Mutations in a minibinder against a winged helix-turn-helix regulator

Our target, from a Streptomycetaceae winged helix-turn-helix transcriptional regulator, had this sequence: MRIADDLQRQIESGKIPPGAKLPGELELSEAYRVSAGTVRRAVRELRERGLVATLAAKGTYVVDQAAE

Our starting design, a 94-residue minibinder, had this one: SFEAEFDRLLEPYKKEPRHSALADVFSAVLENGEEYKARPEFKEKLRKALAAVPGLSKAKQKEYLALFEKAAAVPAGDDAGKERLFRIFLRPPQ

Predicted complex (target, then binder):
């Protein structure tokens, strides 16, 4: 499974709405049964796709695509 | 340095002006508000980048600049204020 693609589908469907905080690395690691490193790579892909942005020490948040 | 980081984060926006690219710059300003305020050239660089975007209205440019001024004004220890303003930036009012 491509975790970044799955999360993107949830963002696009509104299951994770704009402005919402993604689950943390531990939570995502448990949900997808993968390592923290795999989660970090997936989140990096989402950032490169423009779907999320990170606030240091607070987490990663969904960017509203309508703001584009 | 903050200057180098600001310039690096602004480059993707200059190449492909997406709101998400500005969110990364906004996050950096939230974390370095005093440095942003200390040198007016940061605001000028942002103003020039916004003015170069085809189809971005003057009103929207002013909105972005005002949000960045608010970000810079958040006190260094006010983590809740940083998060609140960041979430507003990620989903701006219609």
């Amino acid at each position: 499974m491509r975790i970044a693609d799955d999360l993107q589908r949830q963002i696009e469907s509104g299951k994770i709405p704009p402005g919402a905080k993604l689950p943390g690395e531990l939570e995502l690691s448990e949900a997808y049964r993968v390592s923290a490193g795999t989660v970090r790579r997936a989140v990096r892909e989402l950032r490169e796709r423009g779907l999320v942005a990170t606030l240091a020490a607070k987490g990663t948040y969904v960017v509203d695509q309508a703001a584009e | 340095s903050f200057e180098a980081e600001f310039d690096r984060l602004l480059e993707p926006y200059k190449k492909e002006p997406r709101h998400s690219a500005l969110a990364d710059v906004f996050s950096a300003v939230l974390e370095n508000g005093e440095e942003y305020k200390a040198r007016p050239e940061f605001k000028e660089k942002l103003r020039k980048a916004l003015a170069a975007v085809p189809g971005l209205s003057k009103a929207k440019q002013k909105e972005y600049l005002a949000l960045f001024e608010k970000a810079a004004a958040v006190p260094a220890g006010d983590d809740a204020g940083k998060e609140r303003l960041f979430r507003i930036f990620l989903r701006p009012p219609q």

Let's look at the site. Binder helices 2 and 6 lay against the target's strands, around Ala53, Thr54, Leu55, Lys58 and Tyr61. Further contacts reached the target's Pro18 and Gly19, Arg49 and Gly50, and the stretch from Val63 to Glu68. Every structure and every effect on binding here came from computation rather than experiment. Each mutant was made from the working design, meaning the best binder so far, and compared with it.

1. We began with p.Arg18Glu, in a binder loop where the arginine hydrogen-bonded to the backbone of target Arg49. Introduced into the working design, it produced a large loss in predicted binding. The complex could no longer be modelled reliably. Glutamate cannot donate that hydrogen bond, and the target's nearby Glu48 and Glu68 may have repelled it.

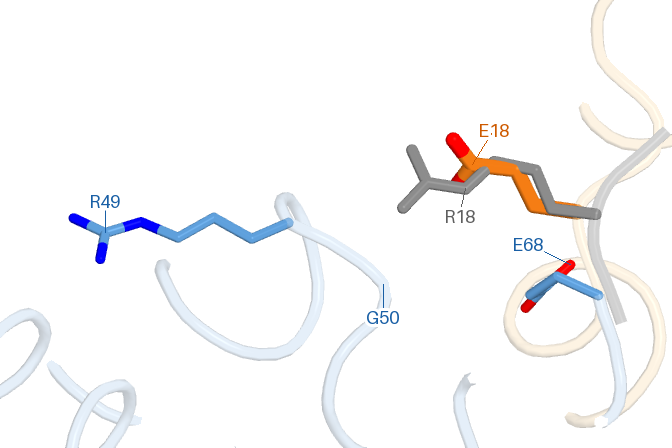
Mutation p.Arg18Glu, overlaid on the earlier pose near target Arg49, Gly50 and Glu68, with the old side chain gray, the new one orange and target residues blue. These views use one predicted model apiece and draw its polar contacts as dashes; some don't hold up in repeat predictions, and the text doesn't count them.

2. Next came p.Ser20Glu with p.Arg87Lys. The serine, on helix 2, lay against target Gly50 and Val63 and hydrogen-bonded to Gly50 and Glu68; the arginine, on helix 6, touched target Tyr61 and bonded to the Gly19 backbone. With both in place, the modelled binder fell far short of the working design. Its placement became uncertain. Perhaps glutamate was too large for the serine's niche, although either mutation could have been responsible.

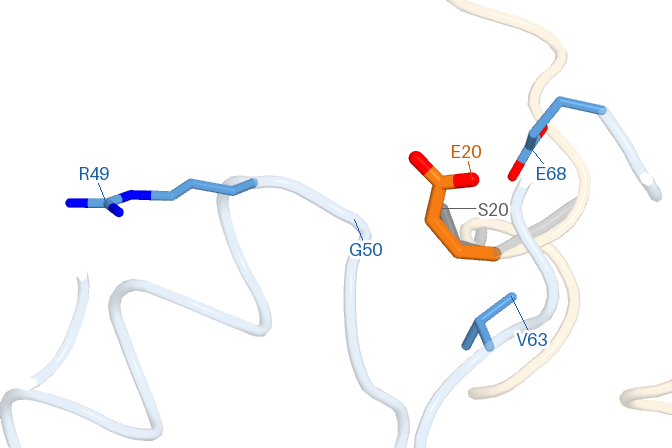
Mutation p.Ser20Glu, overlaid on the earlier pose near target Gly50, Val63 and Glu68.

3. This mutant combined p.His19Lys and p.Leu90Lys. The histidine, on helix 2, met target Ala67 and Glu68; the leucine, on helix 6, covered target Tyr61 and Val63. The pair was expected to bind far more weakly than the working design. No trustworthy arrangement emerged. A charge on that hydrophobic patch was a plausible cause, but neither lysine was tried alone.

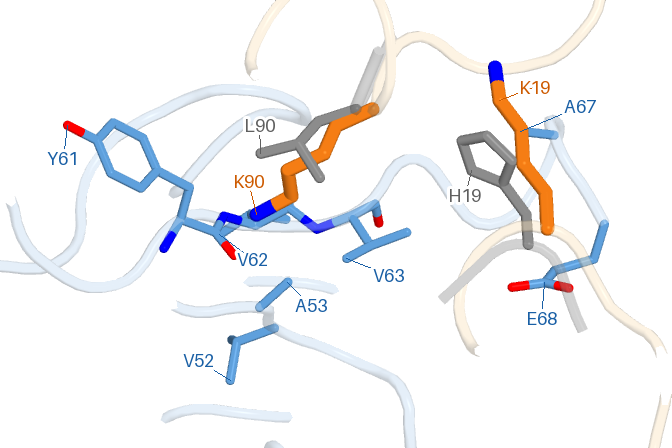
Mutations p.Leu90Lys and p.His19Lys, overlaid on the earlier pose near target Tyr61, Val63, Ala67 and Glu68.

4. Still on the starting sequence, we came to p.Asp24Met and p.Ser27Gly in helix 2. The aspartate grazed target Arg47, Ala53 and Thr54, and the serine hydrogen-bonded to that threonine's backbone. Together they produced a gain in predicted binding, and both were carried forward. Methionine settled against the residues aspartate had grazed, glycine just brushed target Leu55, and binder Asp79 gained a salt bridge to target Lys58. Either added packing or a closer approach permitted by glycine could have helped.

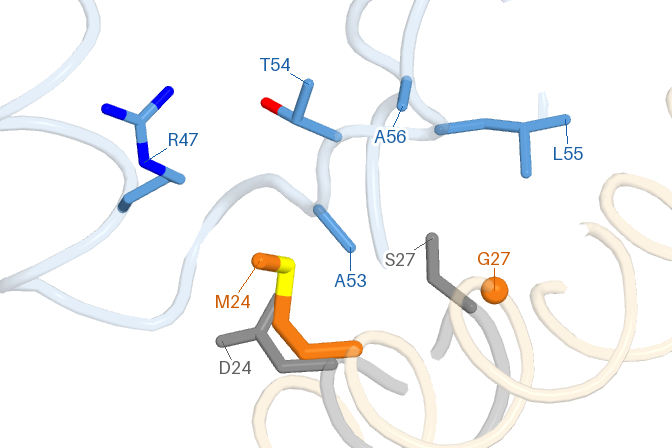
Mutations p.Asp24Met and p.Ser27Gly beside target Arg47, Ala53, Thr54 and Leu55.

5. Then p.Leu90Val shortened the leucine that rested on target Tyr61 and Val63. With valine in place, the binder was predicted to outbind the working design, and so replaced it. Valine let go of target Tyr61 but kept the Val63 contact and the main-chain hydrogen bond to Asp64. Binder Lys82 and Glu83 now leaned on target Lys58, suggesting that a smaller hydrophobic side chain let helix 6 seat better.

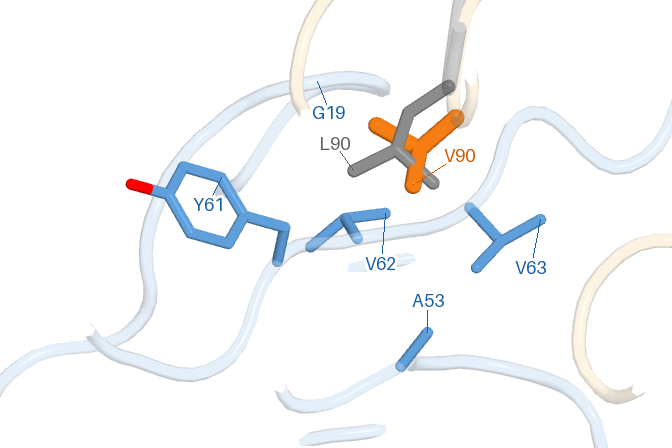
Mutation p.Leu90Val beside target Tyr61, Val62 and Val63.

6. Here p.Met24Asp reverted the methionine lying against target Arg47, Ala53 and Thr54, while p.Arg91Asn replaced a loop arginine touching target Pro18 and Asp64. This mutant was expected to bind more tightly, and it became the working design. Binder Asp24 now touched target Ala53 and hydrogen-bonded to the Thr54 backbone. Asparagine kept the arginine's partners, added target Gly19 and bonded to the Pro18 backbone. Short polar side chains may have suited these exposed backbone groups, though their contributions were not separated.

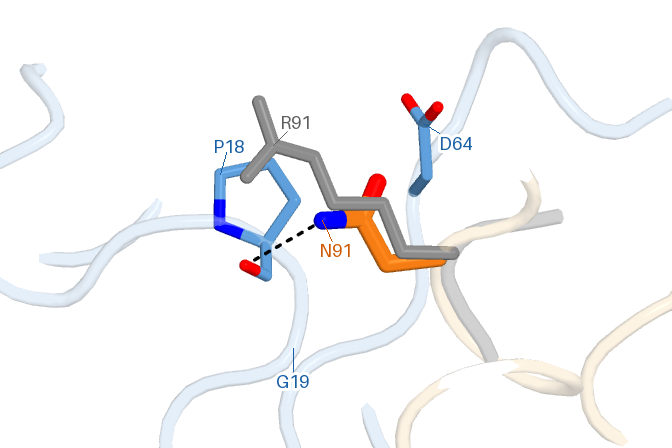
Mutation p.Arg91Asn beside target Pro18, Gly19 and Asp64.

7. Now consider p.His19Glu with p.Val90Ile. The histidine rested on target Ala67 and Glu68, and the valine on target Val63. Introduced into the working design, they produced a large loss in computed binding. Glutamate made no lasting contact, while isoleucine additionally reached target Gly19 and Tyr61. Repulsion from target Glu68, renewed bulk at binder position 90, or both might have been to blame.

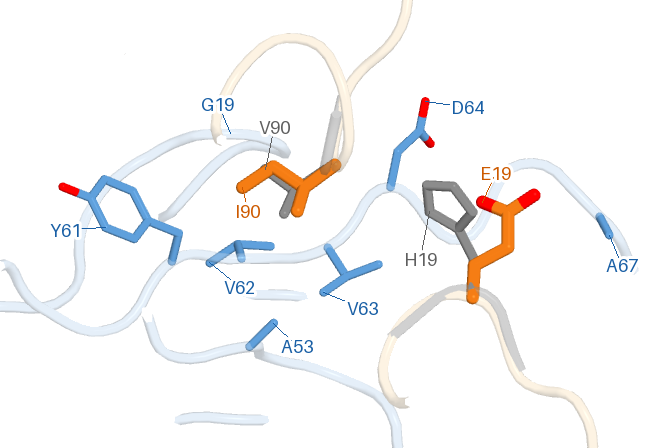
Mutations p.Val90Ile and p.His19Glu beside target Gly19, Tyr61, Val63 and Ala67.

8. On helix 6, p.Lys82Asp reversed a positive charge that sat close to the target's positive Lys58. With aspartate in place, the modelled binder roughly matched the working design, which was retained. A salt bridge to target Lys58 formed, but binder Arg18 and Asp24 lost their hydrogen bonds to target Arg49 and Thr54. The gain and the losses may have cancelled.

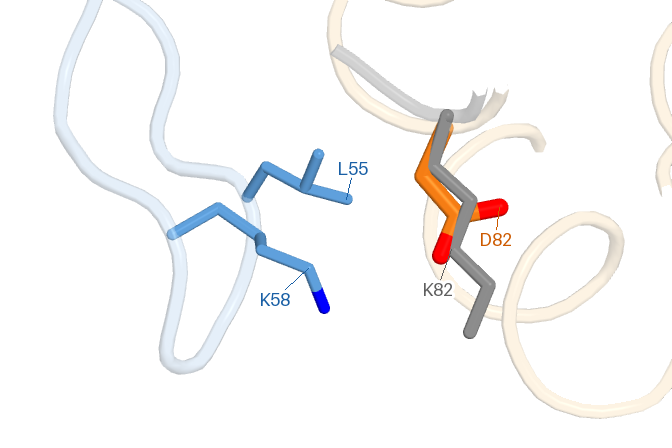
Mutation p.Lys82Asp beside target Leu55 and Lys58.

9. One turn along, p.Phe86Glu replaced a ring that lay across target Ala53, Thr54, Leu55 and Tyr61. The mutant was expected to bind much more weakly than the working design. It had no dependable docked structure. Presumably this largely nonpolar strand surface offered nothing to repay the cost of stripping water from a carboxylate.

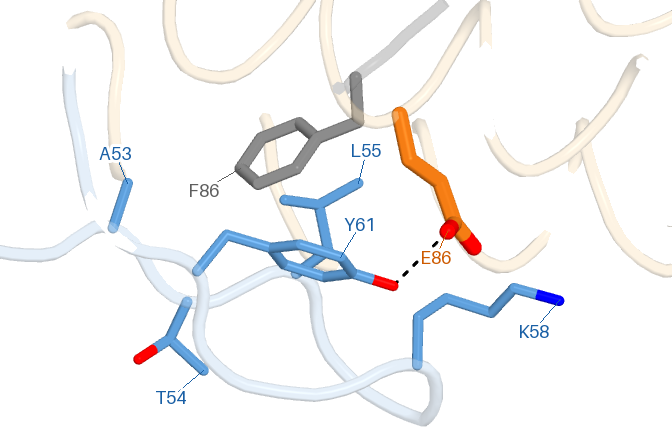
Mutation p.Phe86Glu beside target Ala53, Thr54, Leu55 and Tyr61.

10. Back on helix 2, p.Glu31Leu removed a glutamate that touched target Leu55 and formed a salt bridge with Lys58. It produced essentially no net change in predicted binding and was not kept. Leucine lay against target Leu55 and Ala56, so hydrophobic contact may have made up for the missing ion pair.

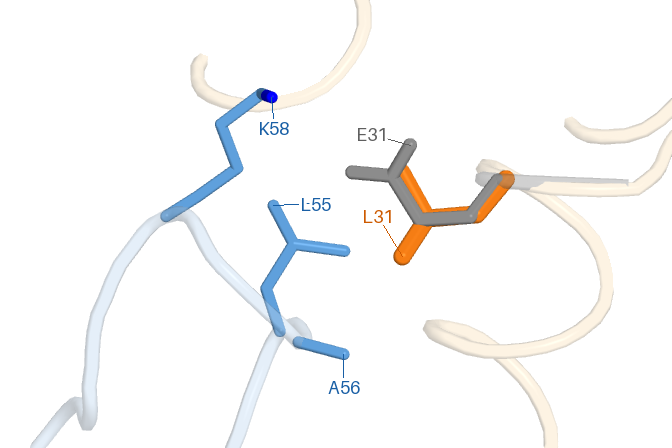
Mutation p.Glu31Leu beside target Leu55, Ala56 and Lys58.

11. The next pair was p.Asp79Val and p.Phe86Trp. The aspartate was salt-bridged to target Lys58, and the phenylalanine covered target Ala53 through Leu55, plus Tyr61. With both in place, the binder was predicted to underperform the working design by a wide margin. Valine had no persistent partner, while tryptophan touched the same residues as phenylalanine. Binder Glu31 also lost its bridge to target Lys58. Lost charge pairing or an oversized ring could each have explained this.

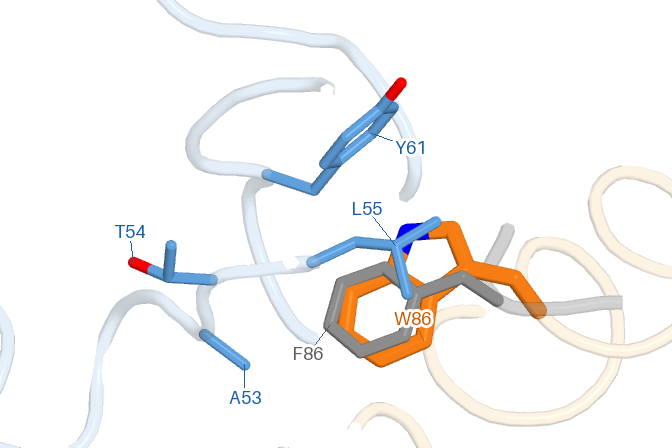
Mutation p.Phe86Trp beside target Ala53, Thr54, Leu55 and Tyr61.

12. Then came p.Pro17Glu and p.His19Tyr. The loop proline only skimmed target Glu68, while the histidine lay on target Ala67 and Glu68. This mutant was expected to bind about as tightly as the working design, and was set aside. Glutamate found no regular partner, and tyrosine preserved the histidine's contacts, suggesting that another ring could serve. Binder Tyr64 gained a hold on target Glu68, perhaps offsetting hydrogen bonds lost by binder Arg18.

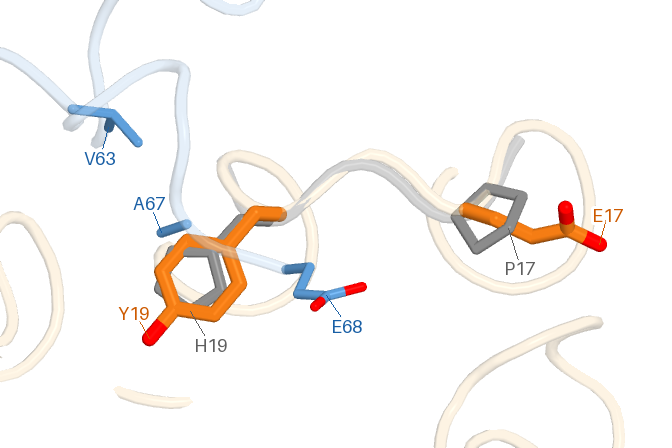
Mutations p.His19Tyr and p.Pro17Glu beside target Val63, Ala67 and Glu68.

13. With p.Arg18Lys we returned to the loop arginine, by now hydrogen-bonded to the backbones of target Glu48 and Arg49. The mutation left predicted binding about level, and arginine stayed. Lysine made only glancing contact with those residues and target Gly50. Set beside the earlier glutamate, this suggested that charge mattered more here than the particular hydrogen bonds.

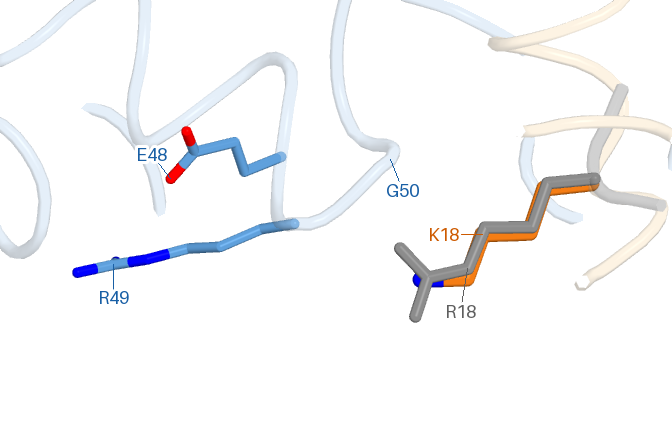
Mutation p.Arg18Lys beside target Glu48, Arg49 and Gly50.

14. On helix 6, p.Glu83Val accompanied p.Phe86Ile. The glutamate formed a salt bridge with target Lys21 and touched Lys58; the phenylalanine spanned target Ala53, Thr54, Leu55 and Tyr61. With these in place, the modelled binder underperformed the working design. Valine touched target Lys58 and Tyr61, while isoleucine reached only target Leu55 and Tyr61. The missing bridge, the reduced coverage of the strands, or both probably contributed.

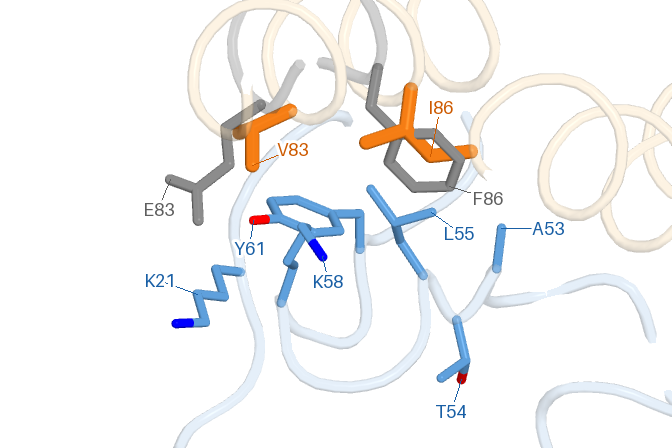
Mutations p.Phe86Ile and p.Glu83Val beside target Lys21, Leu55, Lys58 and Tyr61.

15. Another mutant joined p.Ser20Thr to p.Lys82Met. The serine nestled against target Gly50 and Val63, and the lysine sat near target Lys58. It was expected to bind far more weakly than the working design. Threonine kept the serine's neighbours, and methionine lay against target Lys58. Binder Asp24 gained a salt bridge to target Arg47, while binder Arg18 lost its bond to target Glu48. These contacts did not explain so large a drop, though crowding at position 20 was one possibility.

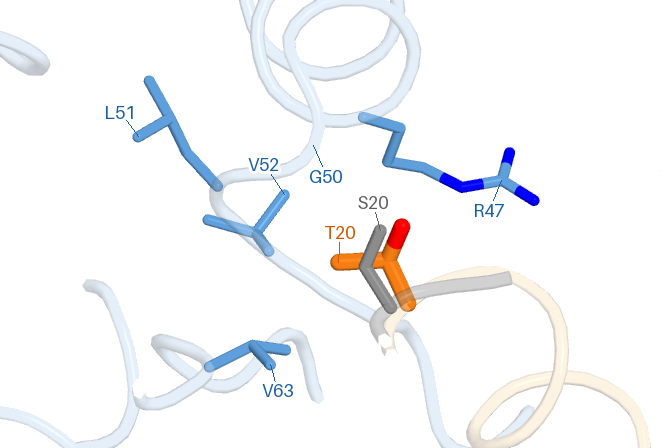
Mutation p.Ser20Thr beside target Arg47, Gly50 and Val63.

16. Next, p.Arg87Gln replaced an arginine that leaned on target Tyr61. Introduced into the working design, it produced no appreciable change in computed binding and was not adopted. Glutamine kept that contact, touched target Gly19 and hydrogen-bonded to its backbone. A positive charge therefore seemed dispensable here.

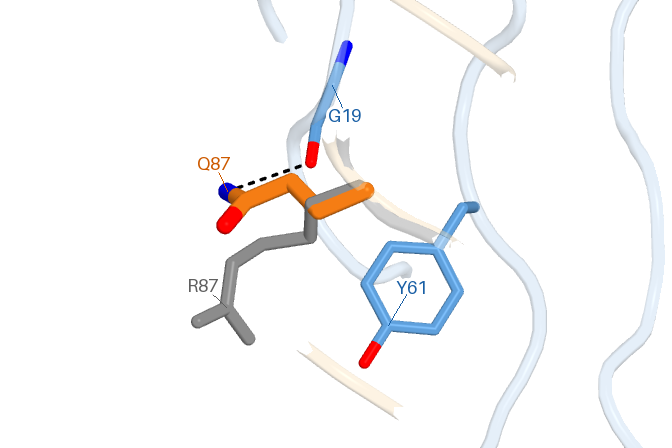
Mutation p.Arg87Gln beside target Gly19 and Tyr61.

17. Now take p.Leu10Phe with p.Asp24Ala. The leucine, on helix 1, had no sustained contact with the target; the aspartate touched target Ala53 and bonded to the Thr54 backbone. With both in place, the binder was predicted to roughly match the working design, which stood unchanged. Neither new residue engaged the target consistently, so the aspartate's contacts were probably worth little, unless phenylalanine compensated indirectly.

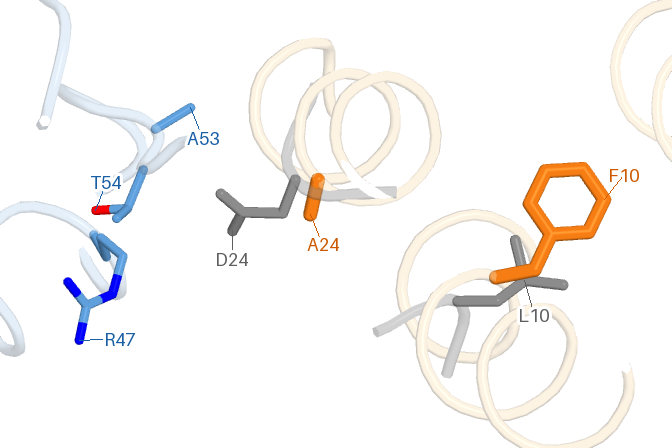
Mutations p.Asp24Ala and p.Leu10Phe, shown with target Arg47, Ala53 and Thr54.

The best design overall was therefore mutant 6, which differed from the start by p.Ser27Gly, p.Leu90Val and p.Arg91Asn. Its interface was modelled with confidence, and its predicted binding was far better than that of the starting design.

Its sequence was: SFEAEFDRLLEPYKKEPRHSALADVFGAVLENGEEYKARPEFKEKLRKALAAVPGLSKAKQKEYLALFEKAAAVPAGDDAGKERLFRIFVNPPQ

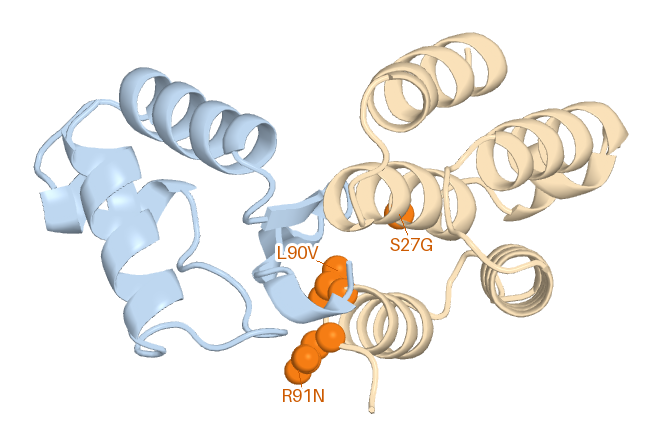
The whole final complex, with the target pale blue, the binder pale orange and side chains that differ from the start as orange spheres.

So what did this target want from a binder? At the centre, the predictions favored phenylalanine at binder position 86, across target Ala53, Thr54, Leu55 and Tyr61, and a compact valine at 90, against target Val63. That valine was the only gain traced to a single mutation. Glycine at 27 and asparagine at 91, the latter beside target Pro18 and Gly19, each arrived as half of a favorable pair.

Around the centre, the predictions favored a binder with a positive residue at 18, a ring such as histidine or tyrosine at 19, a small serine at 20, and acids at 79 and 83 facing target Lys58 and Lys21. Except for position 18, those preferences rested on paired mutations. Binder positions 24, 31, 82 and 87 accepted alternatives, and an extra salt bridge or hydrogen bond there did not guarantee a gain. Above all, the predictions argued against glutamate at 18 or 86 and, less certainly, against resizing the ring at 86, enlarging the serine at 20, or putting a charged side chain at 19 or 90.